Student: The target is a DUF2218 domain-containing protein from Alphaproteobacteria.

Target sequence: MYSKSVNYKFTSFTSAKIAAGHCTEYLSRHVVKLEMTSLTITVSKESEVSISANFDDISNLKKFDGLVSSLVSELRDAFDFKENNKSSVCVFNYQKETTVDTVKLN

Starting binder: NPPEPIASVRIWVKGRLIIIRLWSPGNDRESIDLKMIFLEHILRLYRDLQAEGYDADVEVEISN

Modelled complex:
């Protein structure tokens, strides 16, 4: 499993909320096509938008990098923000349906 | 210090099932507004998947 995380720090909470909506719309339509195992988008009161995507195949993570580059270009047309991102390998998360670590998703 | 989230959306896929969880911490106006922002985009996701011919079941959970 491979992970990509991106964090955008906006100048205001209002900008972060609007940007989070745009990020959700832009990225969520690609979840199936890029075979993401998960996509998580969060907003904080510190005006930060966090995006995390997980993949089984690193080639799809590389395609996601291109998608994020296009997203950043669109965000720069409307907002001023700081960007930070990283890639990682998940070495411990194996929540299959047949494992003992099946917890309620409530 | 990592920032504390006040709203999130998580999307993941299990076979033909797409699972979506929307979360924010309460019933105040700000929390409702954040949930509505994510919900609006989730509805567009359903429409776009149908237009592309994906026959997927979608499950949405909205929580505090």
């Amino acid at each position: 499993m491979y992970s990509k995380s991106v964090n955008y720090k906006f100048t205001s909470f209002t900008s972060a909320k609007i940007a989070a909506g745009h990020c959700t719309e832009y990225l969520s339509r690609h979840v199936v096509k890029l075979e993401m195992t998960s996509l998580t988008i969060t907003v904080s009161k510190e005006s930060e938008v966090s995006i995390s995507a997980n993949f089984d195949d690193i080639s799809n993570l590389k395609k996601f990098d291109g998608l994020v580059s296009s997203l950043v270009s669109e965000l720069r047309d409307a907002f001023d923000f700081k960007e930070n991102n990283k890639s990682s390998v998940c070495v411990f998360n194996y929540q299959k349906e047949t494992t003992v670590d099946t917890v309620k998703l409530n | 210090n990592p920032p504390e989230p006040i709203a999130s959306v998580r999307i993941w896929v299990k076979g033909r099932l797409i699972i979506i969880r929307l979360w924010s911490p309460g019933n105040d106006r700000e929390s409702i507004d954040l949930k509505m922002i994510f919900l609006e985009h989730i509805l567009r996701l359903y429409r776009d998947l149908q237009a592309e011919g994906y026959d997927a079941d979608v499950e949405v959970e909205i929580s505090n």

All structures and changes in binding here are computed predictions rather than measurements. What does the binder mutation I18→L do?

Tutor: I18, on the binder's second strand, only grazes target V32. Predicted affinity is about the same with leucine, which brushes target V31 and V32. Exchanging similar side chains at so marginal a contact probably matters little. The starting design remains the running best.

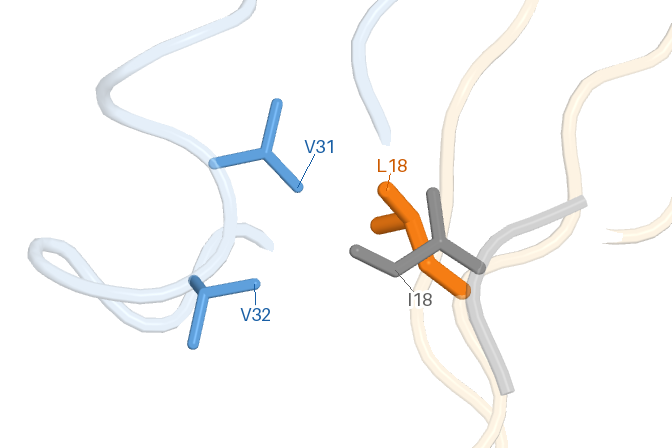
I18→L is shown near target V31 and V32, with the old side chain gray, the new one orange and target residues blue. Dashes in these pictures mark polar contacts in a single prediction; a bond that most other predictions lack is treated as absent in the text.

Student: What about H41→L with L49→V?

Tutor: Both lie in the binder's helix. H41 rests against target G21, T24 and E25 and hydrogen-bonds to the G21 backbone, while L49 has no stable target contact. Predicted affinity decreases. The variant cannot be placed reliably on the target. Leucine's side chain cannot form that hydrogen bond, but either mutation could be responsible.

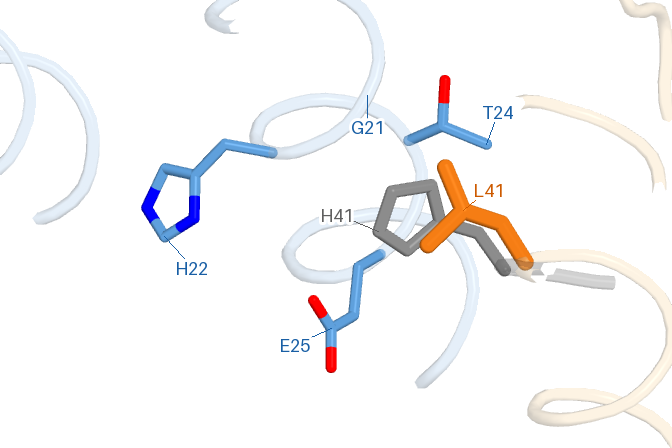
H41→L is shown with target G21, H22, T24 and E25.

Student: And W12→E, on the first strand?

Tutor: W12 makes only glancing contact with target T37 and S38. Predicted affinity is much higher, and this becomes the running best. Glutamate touches those residues just as lightly, but binder V13 gains a backbone hydrogen bond with target T37. Removing the bulky ring may let the strands pair further, outweighing a few lost helix contacts.

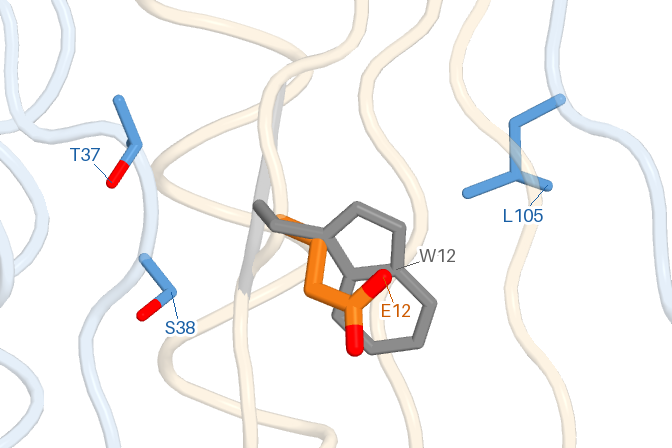
W12→E is shown with target T37, S38 and L105.

Student: With E12 in place, how do I18→R and F38→Y fare?

Tutor: I18 skims target V32, and F38, in the helix, lies against target A20 and T24. Predicted affinity hardly changes, so neither is kept. R18 still skims V32, while Y38 contacts target A20, G21 and V43 and hydrogen-bonds to the K17 backbone. Binder H41 loses its bond to G21, so gains and losses may cancel.

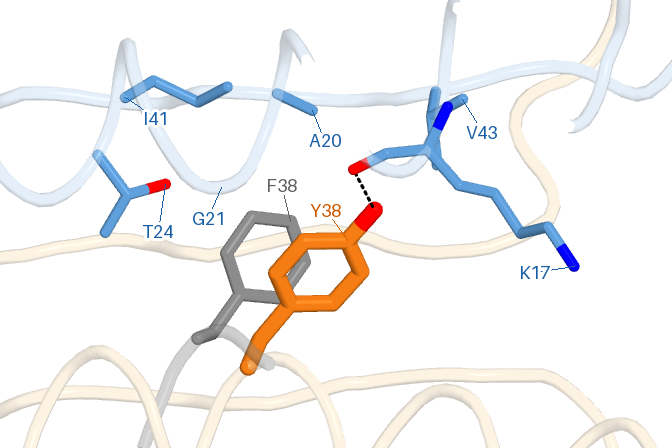
F38→Y is shown among target K17, A20, G21, T24, I41 and V43.

Student: What happens with I6→T?

Tutor: I6, on the first strand, nestles against target F13, S44 and K45 and pairs its backbone with V43. This mutation is expected to reduce affinity. Threonine keeps the pairing and adds a hydrogen bond to the K45 backbone, but loses F13. That aromatic ring probably favors a nonpolar neighbor.

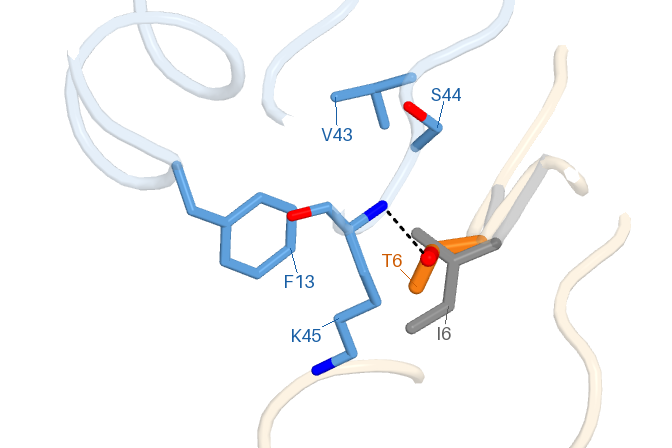
I6→T is shown with target F13, V43, S44 and K45.

Student: How about I11→K together with R44→N?

Tutor: I11 sits against target S28, V31 and L39, with a backbone hydrogen bond to L39. R44, in the helix, forms a salt bridge with target E25 and lies near the like-charged R29. Predicted affinity decreases sharply, and no dependable binding geometry emerges. Putting a charge in a largely nonpolar site and removing a salt bridge could both hurt.

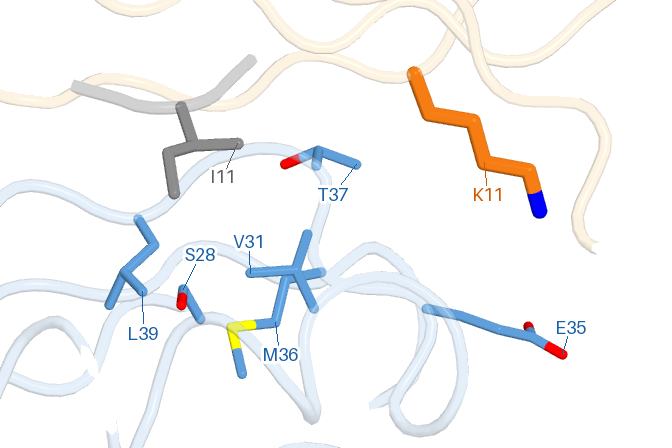
I11→K is overlaid on the earlier design's pose, near target S28, V31, M36 and L39.

Student: What does I6→V do?

Tutor: It replaces the isoleucine touching target F13, S44 and K45. Predicted affinity is essentially unchanged, and the running best keeps I6. Valine preserves those contacts and the backbone bond to target V43. It is shaped like threonine but has no hydroxyl, which supports the idea that nonpolar character matters here.

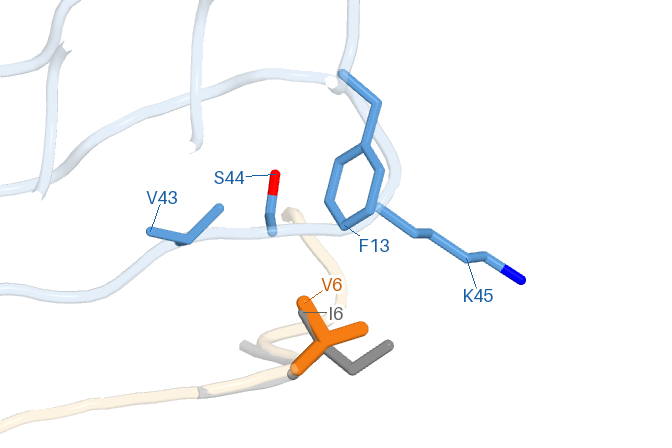
I6→V is shown beside target F13, V43, S44 and K45.

Student: And I6→E combined with D48→I?

Tutor: I6 has those same contacts, while D48, in the helix, only just reaches target R29. Predicted affinity is much lower. E6 forms a salt bridge with target K45 but loses F13, and I48 stays marginal. Losing F13 echoes the threonine trial, though the mutation at 48 may also contribute.

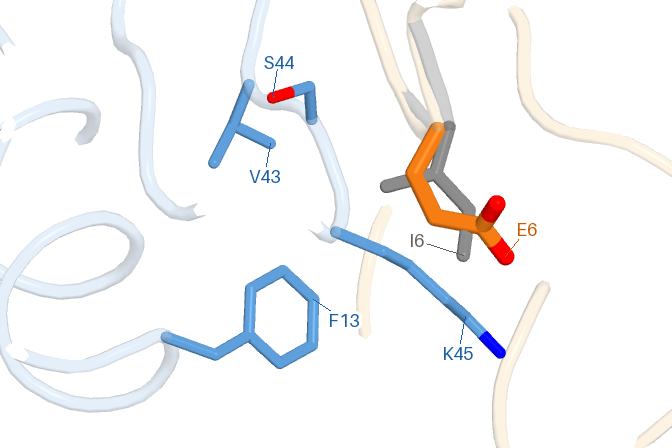
I6→E is shown with target F13, V43, S44 and K45.

Student: What about E61→D, on the third strand?

Tutor: E61 leans on target V100 and T102. Predicted affinity increases, so D61 joins E12 in the running best. The shorter aspartate has no persistent target contact. Elsewhere, binder E4 gains hydrogen bonds through its backbone to target K45 and E46, while some packing along the first strand disappears. The contacts do not clearly explain the gain.

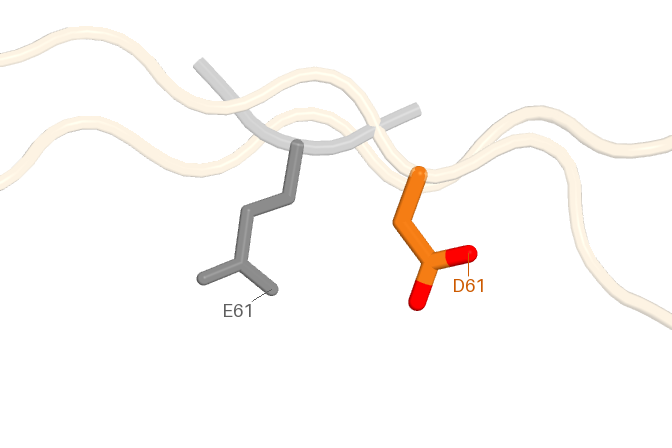
E61→D is shown with the old binder overlaid on the new pose and no target residue close enough to draw.

Student: How does A7→V compare with that design?

Tutor: A7, on the first strand, shares a backbone hydrogen bond with target V43. Valine is expected to reduce affinity greatly. The bond survives, but binder E4 and S8 lose hydrogen bonds to target E46 and I41, respectively. A larger side chain may disturb how the strand sits.

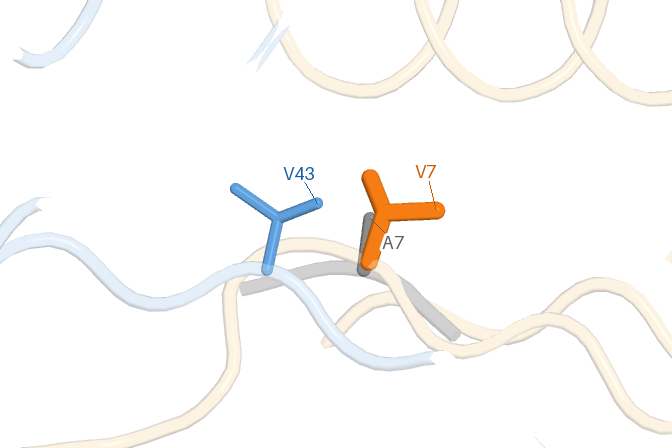
A7→V is shown beside target V43.

Student: And E30→V, in the helix?

Tutor: In the running best, E30 touches target F13 and forms a salt bridge with K17. Predicted affinity is far lower with valine. It still touches F13 but cannot pair with the lysine, and binder D33 loses its K17 contact too. Losing a negative charge near that lysine is a plausible cause.

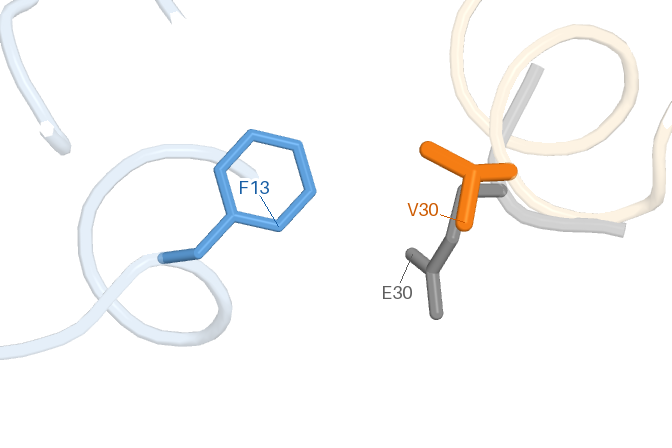
E30→V is shown near target F13, with the old binder overlaid on the new pose.

Student: What comes of R10→Y plus K14→N?

Tutor: Both are on the first strand, where R10 hydrogen-bonds to target T40 and K14 has no lasting target contact. There is a large decrease in predicted affinity. The modelled placement is too uncertain to give new contacts, and the trial cannot separate the two mutations.

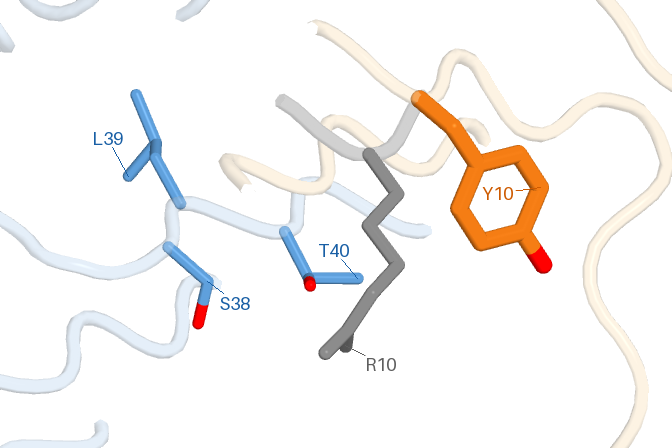
R10→Y is overlaid on the earlier design's pose, beside target S38, L39 and T40.

Student: What about S8→T?

Tutor: S8, on the same strand, touches target T42 and hydrogen-bonds to both it and the I41 backbone. Predicted affinity is lower. Threonine retains only the hydrogen bond to T42, so its extra methyl group may fit awkwardly along the paired strands.

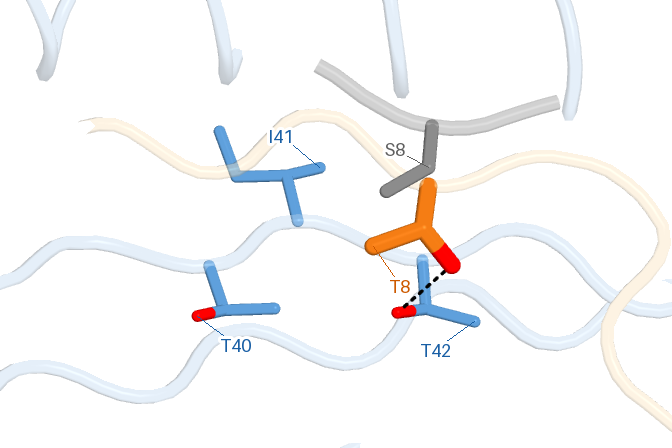
S8→T is shown with target T40, I41 and T42.

Student: And D57→A?

Tutor: D57, on the third strand, lies against target K104 in a salt bridge. Predicted affinity stays about level, and the mutation is not carried forward. Alanine makes no consistent target contact, suggesting that this bridge adds little, as is common for charge pairs exposed to water.

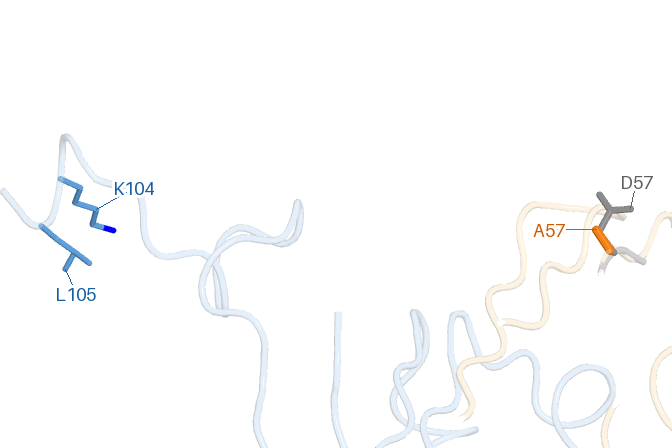
D57→A is shown near target K104 and L105.

Student: How does A7→L fare?

Tutor: Alanine's contact is again its backbone bond with target V43. Predicted affinity decreases steeply. Leucine keeps the bond, but the binder shifts on the target, and its E4 loses hydrogen bonds to target K45 and E46. Together with the valine trial, this suggests that position 7 has little room to spare.

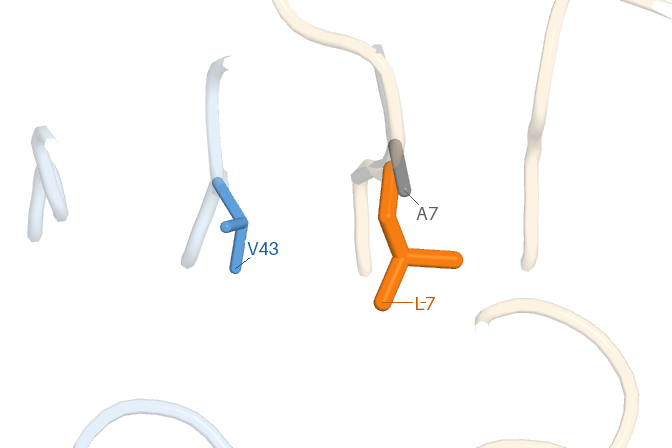
A7→L is shown beside target V43.

Student: What do E4→K and I11→L do together?

Tutor: E4, in the opening loop, hydrogen-bonds through its backbone to target K45 and E46, while I11 contacts target S28, V31 and L39. The pair is expected to reduce affinity. K4 merely brushes its target neighbors, although it removes a like-charge encounter with E46. L11 keeps the backbone bond to L39 but stops packing against it. Either loss could matter.

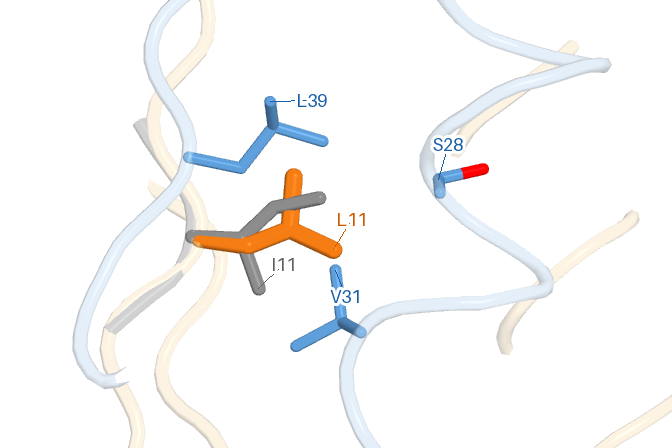
I11→L is shown with target S28, V31 and L39.

Student: And P3→G with F38→R?

Tutor: P3, in that loop, rests on target E48, and F38 covers target A20, T24 and V43. Predicted affinity is much lower. G3 makes a backbone hydrogen bond to E48, but R38 finds no stable partner on the target. Arginine probably suits this mostly nonpolar patch poorly, and glycine may loosen the loop, though neither effect is isolated.

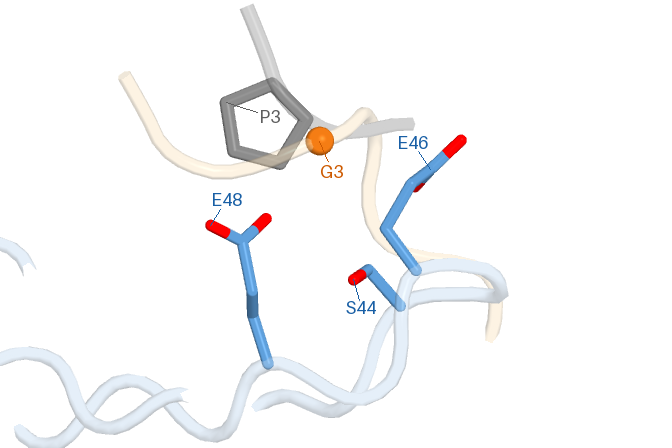
P3→G is shown with target S44, E46 and E48.

Student: What about I6→V with Y46→I?

Tutor: I6 contacts target F13, S44 and K45, whereas Y46, in the helix, has no regular target contact. This combination is expected to enhance affinity and becomes the running best. V6 keeps isoleucine's contacts, and I46 remains off the interface. Binder H41 gains a hydrogen bond and R44 a salt bridge, both with target E25, while binder S8 loses its hydrogen bonds to the target. Since I6→V alone changes little, Y46→I may help the helix settle, but that earlier trial lacks D61, so the credit is uncertain.

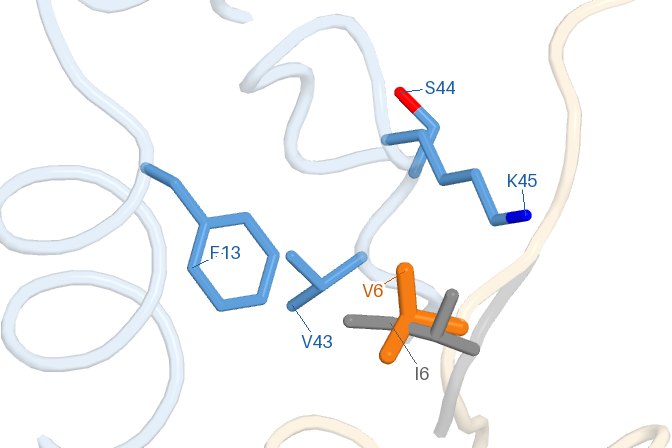
I6→V is shown among target F13, V43, S44 and K45.

Student: Which design is best overall?

Tutor: The one carrying I6→V, W12→E, Y46→I and E61→D. Its predicted affinity is much higher than the starting design's, and its interface is modelled with confidence.

Final binder: NPPEPVASVRIEVKGRLIIIRLWSPGNDRESIDLKMIFLEHILRLIRDLQAEGYDADVEVDISN

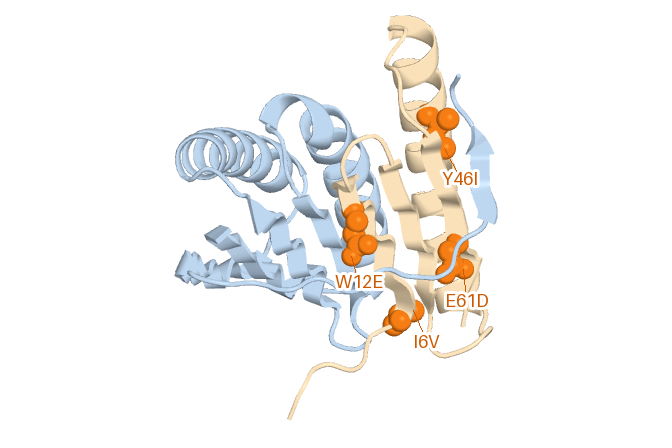
The whole final complex is shown with the target pale blue, the binder pale orange and side chains that differ from the start as orange spheres.

Student: So what does this target want from a binder?

Tutor: The predictions favor a binder strand paired along the target's own, with backbone bonds from binder positions 4, 6, 7, 9, 11 and 13 to the target stretch from T37 to E46. They favor nonpolar isoleucine or valine at 6 against target F13, small alanine at 7, serine over threonine at 8, and glutamate over tryptophan at 12. On the third strand, aspartate is preferred to glutamate at 61.

The binder's helix supplies the other main surface, with acidic E30 near target F13 and K17, aromatic F38 on target A20 and T24, and polar H41 and positive R44 at target E25. Support for keeping those last three binder residues, and nonpolar I11, comes only from contacts and paired mutations.

The predictions argue against extra bulk at 7, polar side chains at 6 and valine at 30, and more tentatively against positive charges at 11 or 38.